# Mutating a minibinder against a bacterial metal-binding protein

The binder covers a helix and a neighboring loop on its target, a bacterial metal-binding protein. Both expose hydrophobic side chains, with charged residues around the edges.

Target sequence: MKGVDVYCKEVLELGADGAKVVDPHSVITAEWVRMKCQFGCPGFGTSRCCPPHSPAPDLTRKVVDSYQKAILVHRRLPKGEKAKAFNETIVKLEIKLFLDGYYKAWSMGSGPCRLCKECDLTTPCKHGLEARPSMEACGMDVFKTARDNGFPIEVVRTREDERNIFGLILVE

Starting binder, 71 residues: SLKEEFVRIFKSSKDFQGPYSEEQLDMLFKFFMLYKSEANEKLRKMSFEEALKYMLKNHPTAFKLVIDLVN

Modelled complex:
């Protein structure tokens, strides 16, 4: 199998602006993230990838801590662009890792799921191989995680002229 | 061969008639076989043909992503 760092180069070639191998234990999970979504997000409860249907922070902590290596991926989106292409890139890298022998590879993207017009919560997900919750929907403090892993301050804050978004791929 | 049966069924789907390179067909076959063996108990219990038809019906976008990986 290729070393995990090789995949950082591959995701940059697929269009990301930054990628780092990170220790999964450095990922910050917190209950306050869930609370802000429940009372501050009109999307709460509307899809399988959103709270309360996404993993709660304590489950996320257990899942993340069961891995030894992860890739934290950054994209700078110009104003008005959506995260769809970034989320597709994250899932493509997950599939690539899976095909290369990383059989438990699992990814999280940015923003709400946009694979269906309306999510039908009464049936199994029709997109289970490519639908993934965002890092924040899983209870992660995204900007603190990125800052603690050496992403510069100018990309770990909200800006009016661009959005800085992150995804995480749990590798092994 | 099992790969020949994969290709026959895969191409019988309206969404995937082709054309595809041999490299794309090899990767699609590998993806299906790995996913079937690593998936939940439902897929593991299906026959080869049942599992492939199930995945083509329910996860067509995953196959499209695999095709894109093998440019």
């Amino acid at each position: 199998m290729k070393g995990v760092d090789v995949y950082c180069k591959e995701v940059l070639e697929l269009g990301a602006d930054g990628a780092k191998v990170v220790d999964p234990h450095s990922v910050i999970t917190a209950e306050w993230v869930r609370m802000k979504c429940q009372f501050g997000c009109p999307g709460f409860g509307t899809s399988r990838c959103c709270p309360p249907h996404s993993p709660a922070p304590d489950l996320t902590r257990k899942v993340v801590d069961s891995y030894q290596k992860a890739i934290l991926v950054h994209r700078r989106l110009p104003k008005g662009e959506k995260a769809k292409a970034f989320n597709e890139t994250i899932v493509k890298l997950e599939i690539k890792l899976f095909l290369d022998g990383y059989y438990k590879a699992w990814s999280m993207g940015s923003g709400p799921c946009r694979l269906c017009k309306e999510c039908d919560l009464t049936t199994p997900c029709k997109h289970g191989l490519e639908a993934r919750p965002s890092m924040e929907a899983c209870g992660m403090d995204v900007f603190k995680t990125a800052r603690d892993n050496g992403f510069p301050i100018e990309v770990v804050r909200t800006r009016e002229d661009e959005r800085n978004i992150f995804g995480l791929i749990l590798v092994e | 061969s099992l790969k020949e049966e994969f290709v026959r069924i895969f191409k019988s789907s309206k969404d995937f008639q082709g054309p595809y390179s041999e490299e794309q067909l090899d990767m699609l076959f590998k993806f299906f076989m790995l996913y079937k063996s690593e998936a939940n108990e439902k897929l593991r219990k299906m026959s080869f043909e049942e599992a492939l038809k199930y995945m083509l019906k329910n996860h067509p976008t995953a196959f499209k992503l695999v095709i894109d990986l093998v440019n």

Binder helices 2 and 5 lie against I95, F98 and L99 of the target helix, while the binder loop before helix 5 meets target L129 and E130. All structures and binding outcomes here are computed, and none is measured. Each trial mutates the baseline, the best design so far, which is replaced only when predicted binding improves.

## Trial 1: T61->K

Binder loop residue T61 rests against target E130. With T61->K, predicted binding stays about level with the baseline. The lysine keeps that contact and forms a salt bridge with target E88, perhaps too exposed to water to add much.

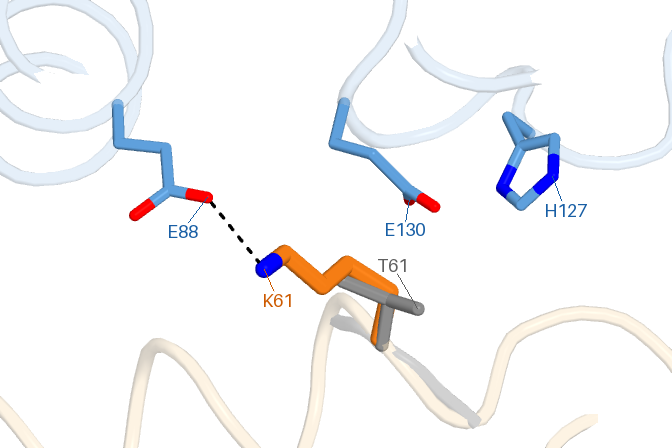
T61->K beside target E88, H127 and E130, with the old side chain gray, the new one orange and target residues blue. Each close-up shows one of several predicted models, with close polar atoms joined by dashes; only those that persist from model to model count as bonds in the text.

## Trial 2: A62->I

A62, in binder helix 5, touches target L129. The computed result for A62->I is a gain over the baseline. Isoleucine reaches target I95 and E130 as well as L129, probably filling space between the target's helix and loop that alanine leaves empty. The mutation is kept.

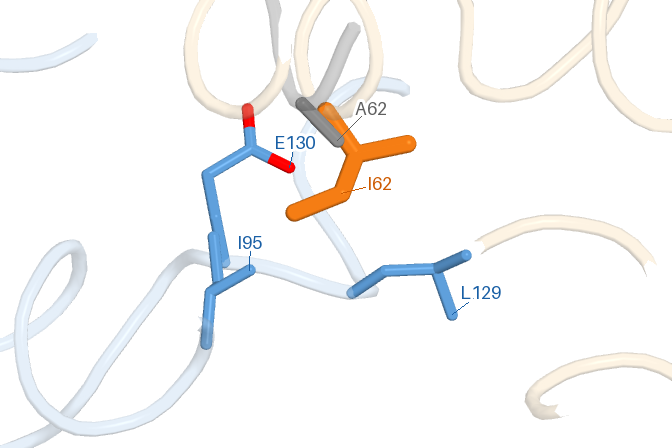
A62->I with target I95, L129 and E130.

## Trial 3: L34->E and I62->A

Binder L34, in helix 2, covers target F98 and L99, while I62 meets I95, L129 and E130. Together, L34->E and I62->A are predicted to reduce affinity sharply. No reliable bound arrangement emerges. Alanine undoes the previous gain and glutamate puts charge against a hydrophobic patch, so both may contribute.

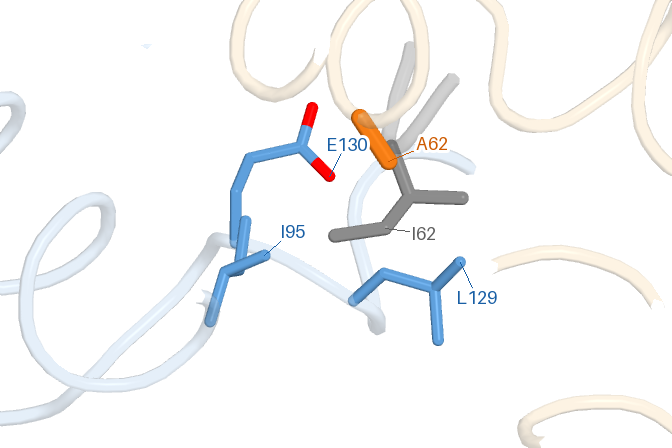
I62->A with target I95, L129 and E130.

## Trial 4: H59->D

Binder loop residue H59 leans on target L129. With H59->D, the modelled hold on the target loosens. Yet aspartate touches target H127 and L129 and hydrogen-bonds to the backbone of G128 and L129. Stripping water from a carboxylate may cost more than those bonds return.

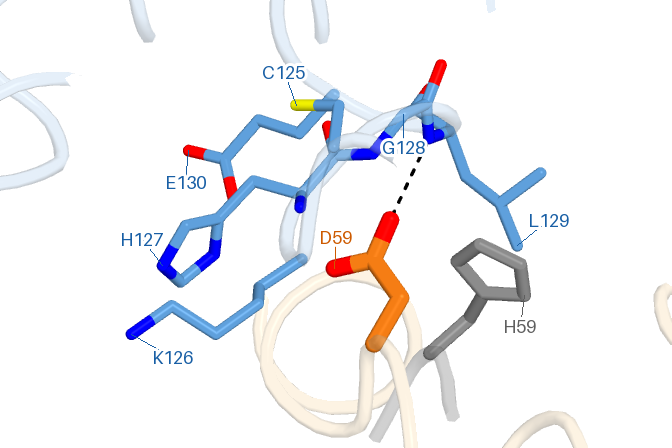
H59->D beside the target loop from C125 to E130.

## Trial 5: F31->S and L65->K

Binder F31, in helix 2, contacts target I95, F98 and L99; L65, in helix 5, contacts E88, K92, I95 and E130. For F31->S with L65->K, predicted binding deteriorates severely. The binder cannot be placed with confidence, plausibly because both helices lose hydrophobic contact around I95. The separate effects are unresolved.

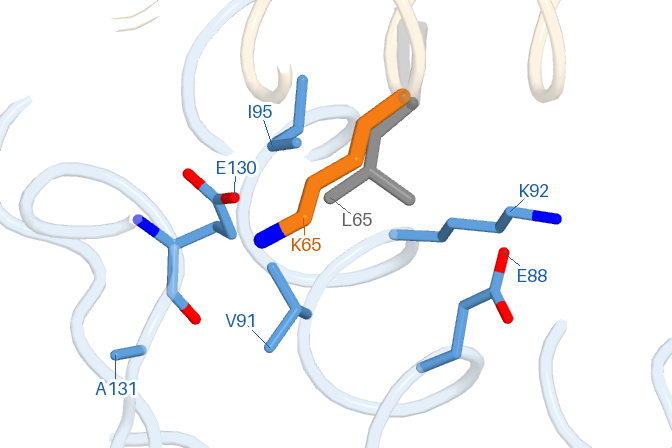
L65->K, overlaid on the earlier design's pose, with target E88, V91, K92, I95, E130 and A131.

## Trial 6: N71->Q

N71, the binder's last residue, makes no lasting contact with the target. The computed result for N71->Q is near parity with the baseline. Glutamine finds no stable partner either, consistent with a position outside the interface.

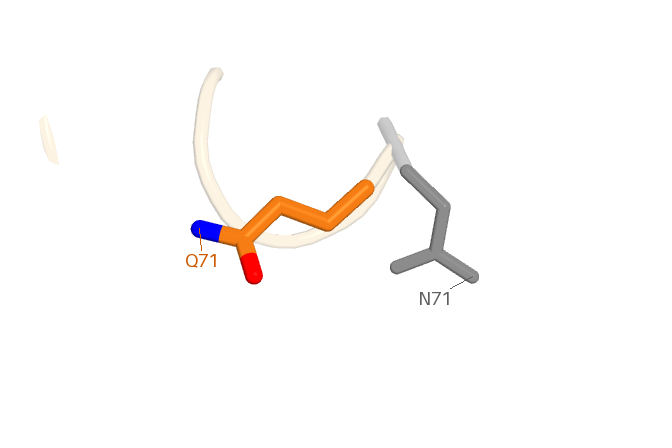
N71->Q, with no target residue near enough to draw.

## Trial 7: F31->Y

Binder F31 sits on target I95, F98 and L99. F31->Y is predicted to roughly preserve affinity. Tyrosine meets the same residues, suggesting that the aromatic ring matters and the hydroxyl is merely tolerated. The baseline retains F31.

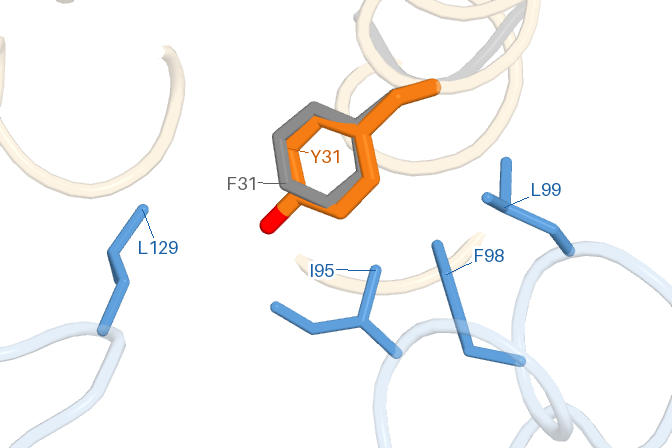
F31->Y with target I95, F98, L99 and L129.

## Trial 8: K30->Y and T61->K

Binder K30, in helix 2, touches target L99 and hydrogen-bonds to its backbone; T61 now hydrogen-bonds to target H127 and E130. With K30->Y and T61->K, the predicted hold weakens. Y30 still touches L99, and K61 touches E130 and pairs with target E88, but those hydrogen bonds disappear. Either loss could matter, since the neutral result for K61 came before I62 was present.

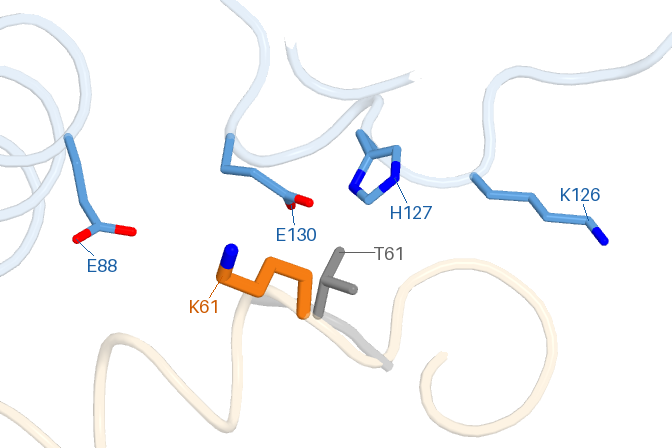
T61->K with target E88, K126, H127 and E130.

## Trial 9: L34->F and N58->H

Binder L34 lies on target F98 and L99, while N58, in helix 4, grazes C125 and K126. For L34->F with N58->H, modelled binding deteriorates. F34 keeps F98 but trades L99 for target G101 and Y103, and H58 remains peripheral. A poorly fitting ring at 34 is plausible, though neither mutation is tested alone.

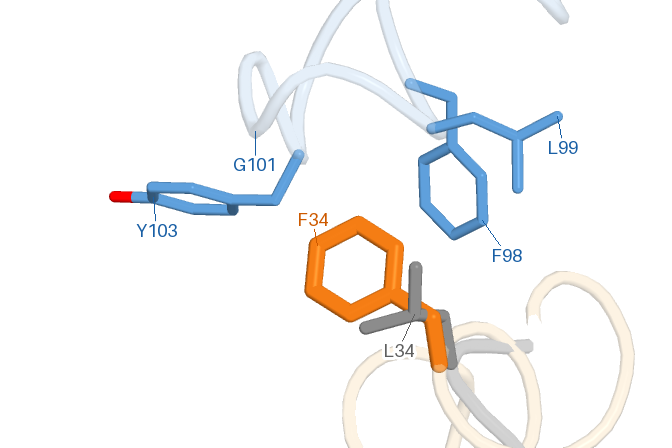
L34->F with target F98, L99, G101 and Y103.

## Trial 10: M27->L and T61->S

Binder M27, in helix 2, touches target L99; T61 rests on H127 and hydrogen-bonds to it and E130. M27->L with T61->S yields a gain in computed binding. Leucine keeps the L99 contact, and serine keeps the hydrogen bonds without pressing against H127. These similar contacts do not explain the gain or assign it to either mutation. Both are carried forward.

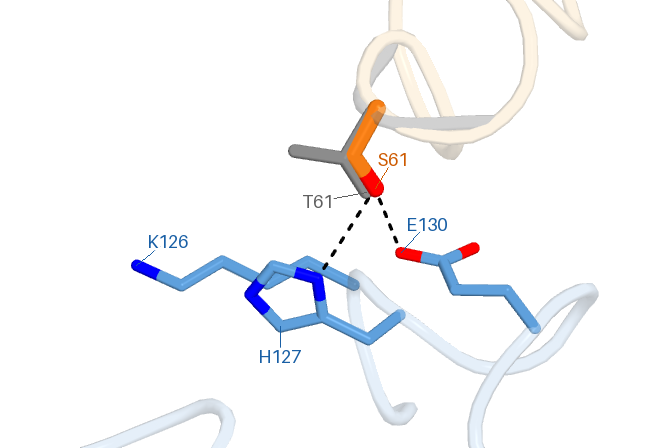
T61->S with target K126, H127 and E130.

## Trial 11: S61->N and D68->E

Binder S61 hydrogen-bonds to target H127 and E130; D68, in helix 5, forms a salt bridge with K92 near the like-charged E88. S61->N with D68->E is expected to leave affinity about the same. N61 bonds to H127 but loses E130, while E68 keeps both charged neighbors and lies against K92. Small effects may cancel, and neither mutation is kept.

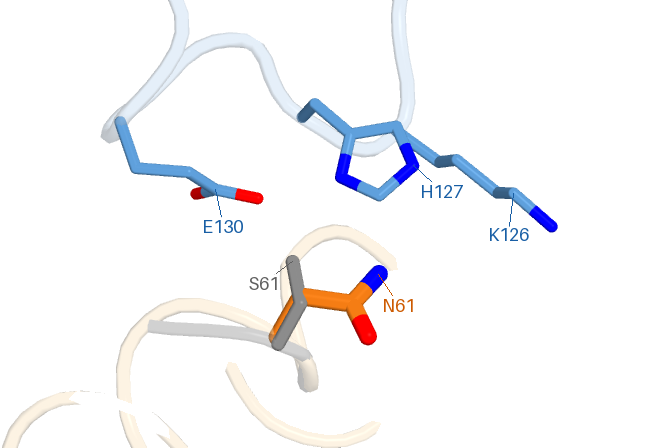
S61->N with target K126, H127 and E130.

## Trial 12: F31->Y and E38->N

Binder F31 covers target I95, F98 and L99, and E38, farther along helix 2, touches Y103. With F31->Y and E38->N, the modelled hold tightens. Y31 preserves the ring's contacts, while N38 only brushes F98 and Y103. Tyrosine alone is neutral on an earlier baseline, which tentatively points to position 38, perhaps through removal of charge beside aromatic residues. Both mutations join the baseline.

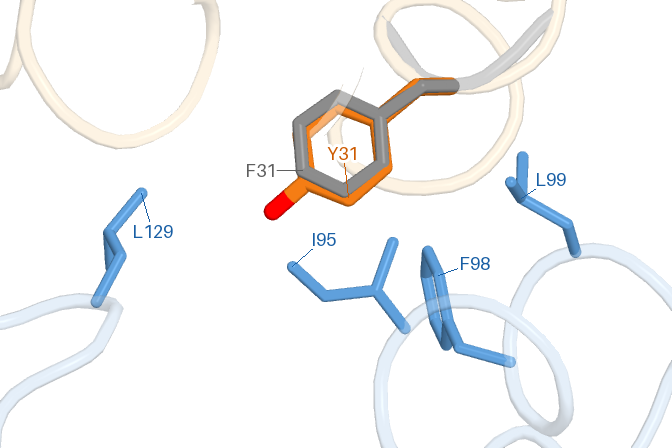
F31->Y beside target I95, F98, L99 and L129.

## Trial 13: H59->E

Binder H59 still rests on target L129. For H59->E, predicted binding falls below the baseline. Glutamate contacts target G128 and L129 and hydrogen-bonds to their backbone. As with aspartate, the new bonds seem insufficient to pay for a partly buried negative charge, possibly made less welcome by target E130.

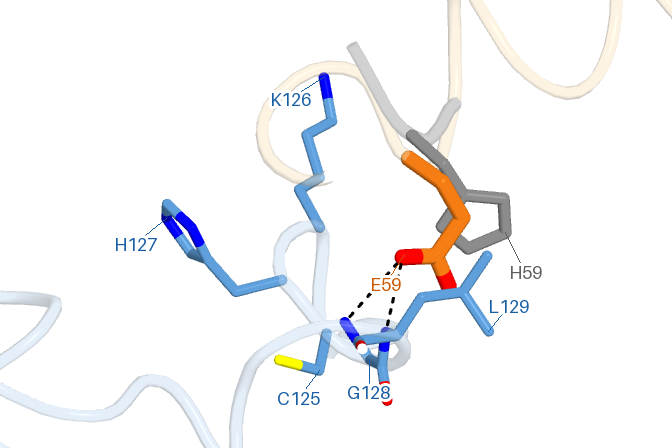
H59->E beside the target loop from C125 to L129.

## Trial 14: L27->R

Binder L27 contacts target L99. In computed binding, the L27->R variant roughly matches the baseline. Arginine also meets L99, probably through its hydrocarbon stem, leaving the charged tip in water. Leucine stays.

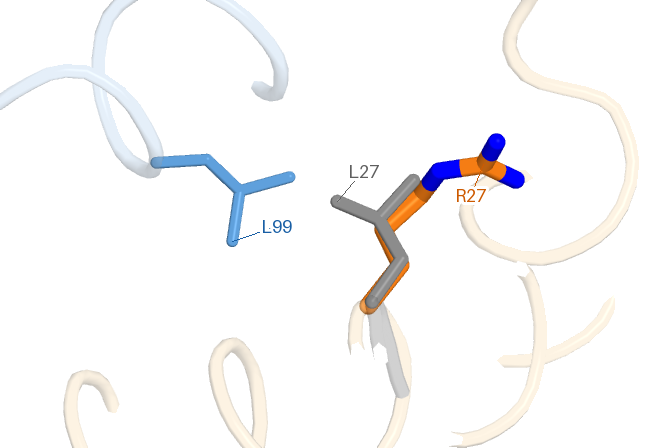
L27->R with target L99.

## Trial 15: M55->F

M55, in binder helix 4, scarcely reaches target L129. M55->F is predicted to enhance affinity. The ring settles against L129, likely covering this hydrophobic side chain more fully. Elsewhere, binder N38, P60 and V66 gain contacts with target F98, K126 and I95 respectively, while binder Y35 loses F98 and L69 loses K92, so a small shift in seating may contribute. F55 is kept.

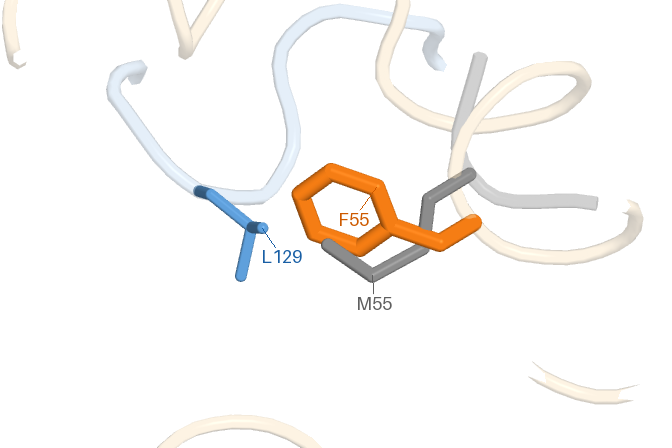
M55->F with target L129.

## Trial 16: L27->H

Binder L27 again starts against target L99. With L27->H, the predicted hold slackens. Histidine makes only glancing contact with L99, although binder L65 and L69 pick up target K92. Its rigid, polar ring apparently covers L99 less well than methionine, leucine or arginine's stem.

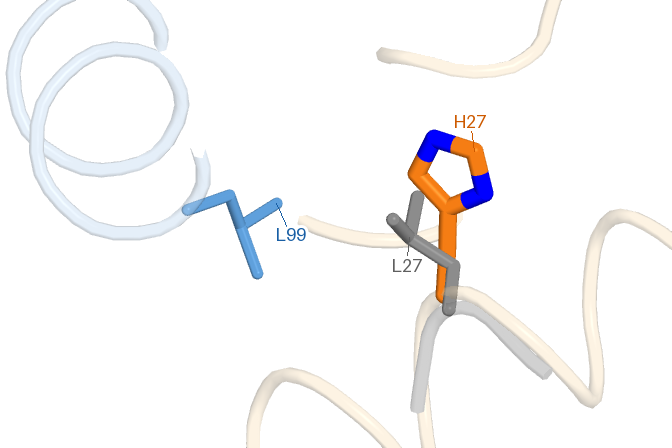
L27->H with target L99.

## Trial 17: L27->F and H59->I

Binder L27 and H59 touch target L99 and L129 respectively. For L27->F with H59->I, modelled binding deteriorates greatly. Both new residues keep those partners. Binder N38 loses target F98 and P60 loses K126, while helix 5 gains contacts. Altered side-chain shapes may shift the binder, but the contacts explain neither the size of the loss nor which mutation causes it.

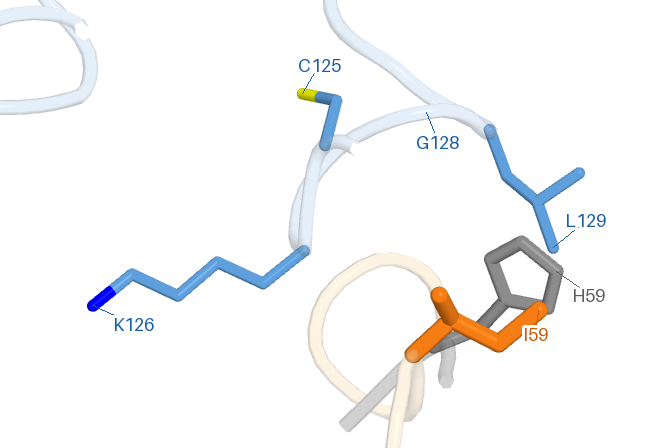
H59->I with target C125, K126, G128 and L129.

## The best design

The best design comes from trial 15 and carries M27->L, F31->Y, E38->N, M55->F, T61->S and A62->I. It is predicted to bind far better than the start, with a confidently modelled interface.

Final binder: SLKEEFVRIFKSSKDFQGPYSEEQLDLLFKYFMLYKSNANEKLRKMSFEEALKYFLKNHPSIFKLVIDLVN

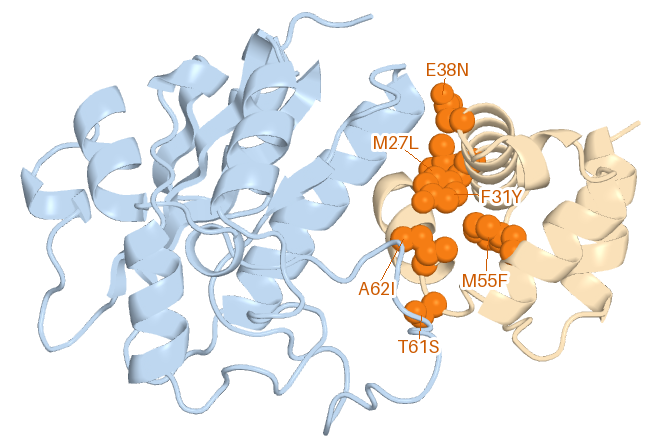
The final complex, with the target pale blue, the binder pale orange and side chains that differ from the start as orange spheres.

## What this target wants from a binder

The predictions favor well-fitted hydrophobic cover over target I95, F98, L99 and L129. On the binder, that means phenylalanine or tyrosine at 31, leucines at 34 and 65, isoleucine at 62 and phenylalanine at 55. The last two have the clearest support, each improving predicted binding alone. Position 27 suits leucine and tolerates arginine.

Around this core, the favored binder keeps K30 bonded to the target backbone and H59 against L129. It also has serine at 61 bonding to target H127 and E130, and neutral asparagine at 38, though each arrives with another mutation.

The predictions argue against acids at 59, even when they add hydrogen bonds, and against histidine at 27. With less certainty, paired mutations warn against charged or small polar residues in the hydrophobic core, and against assuming that a larger or greasier side chain at 27, 34 or 59 will fit better.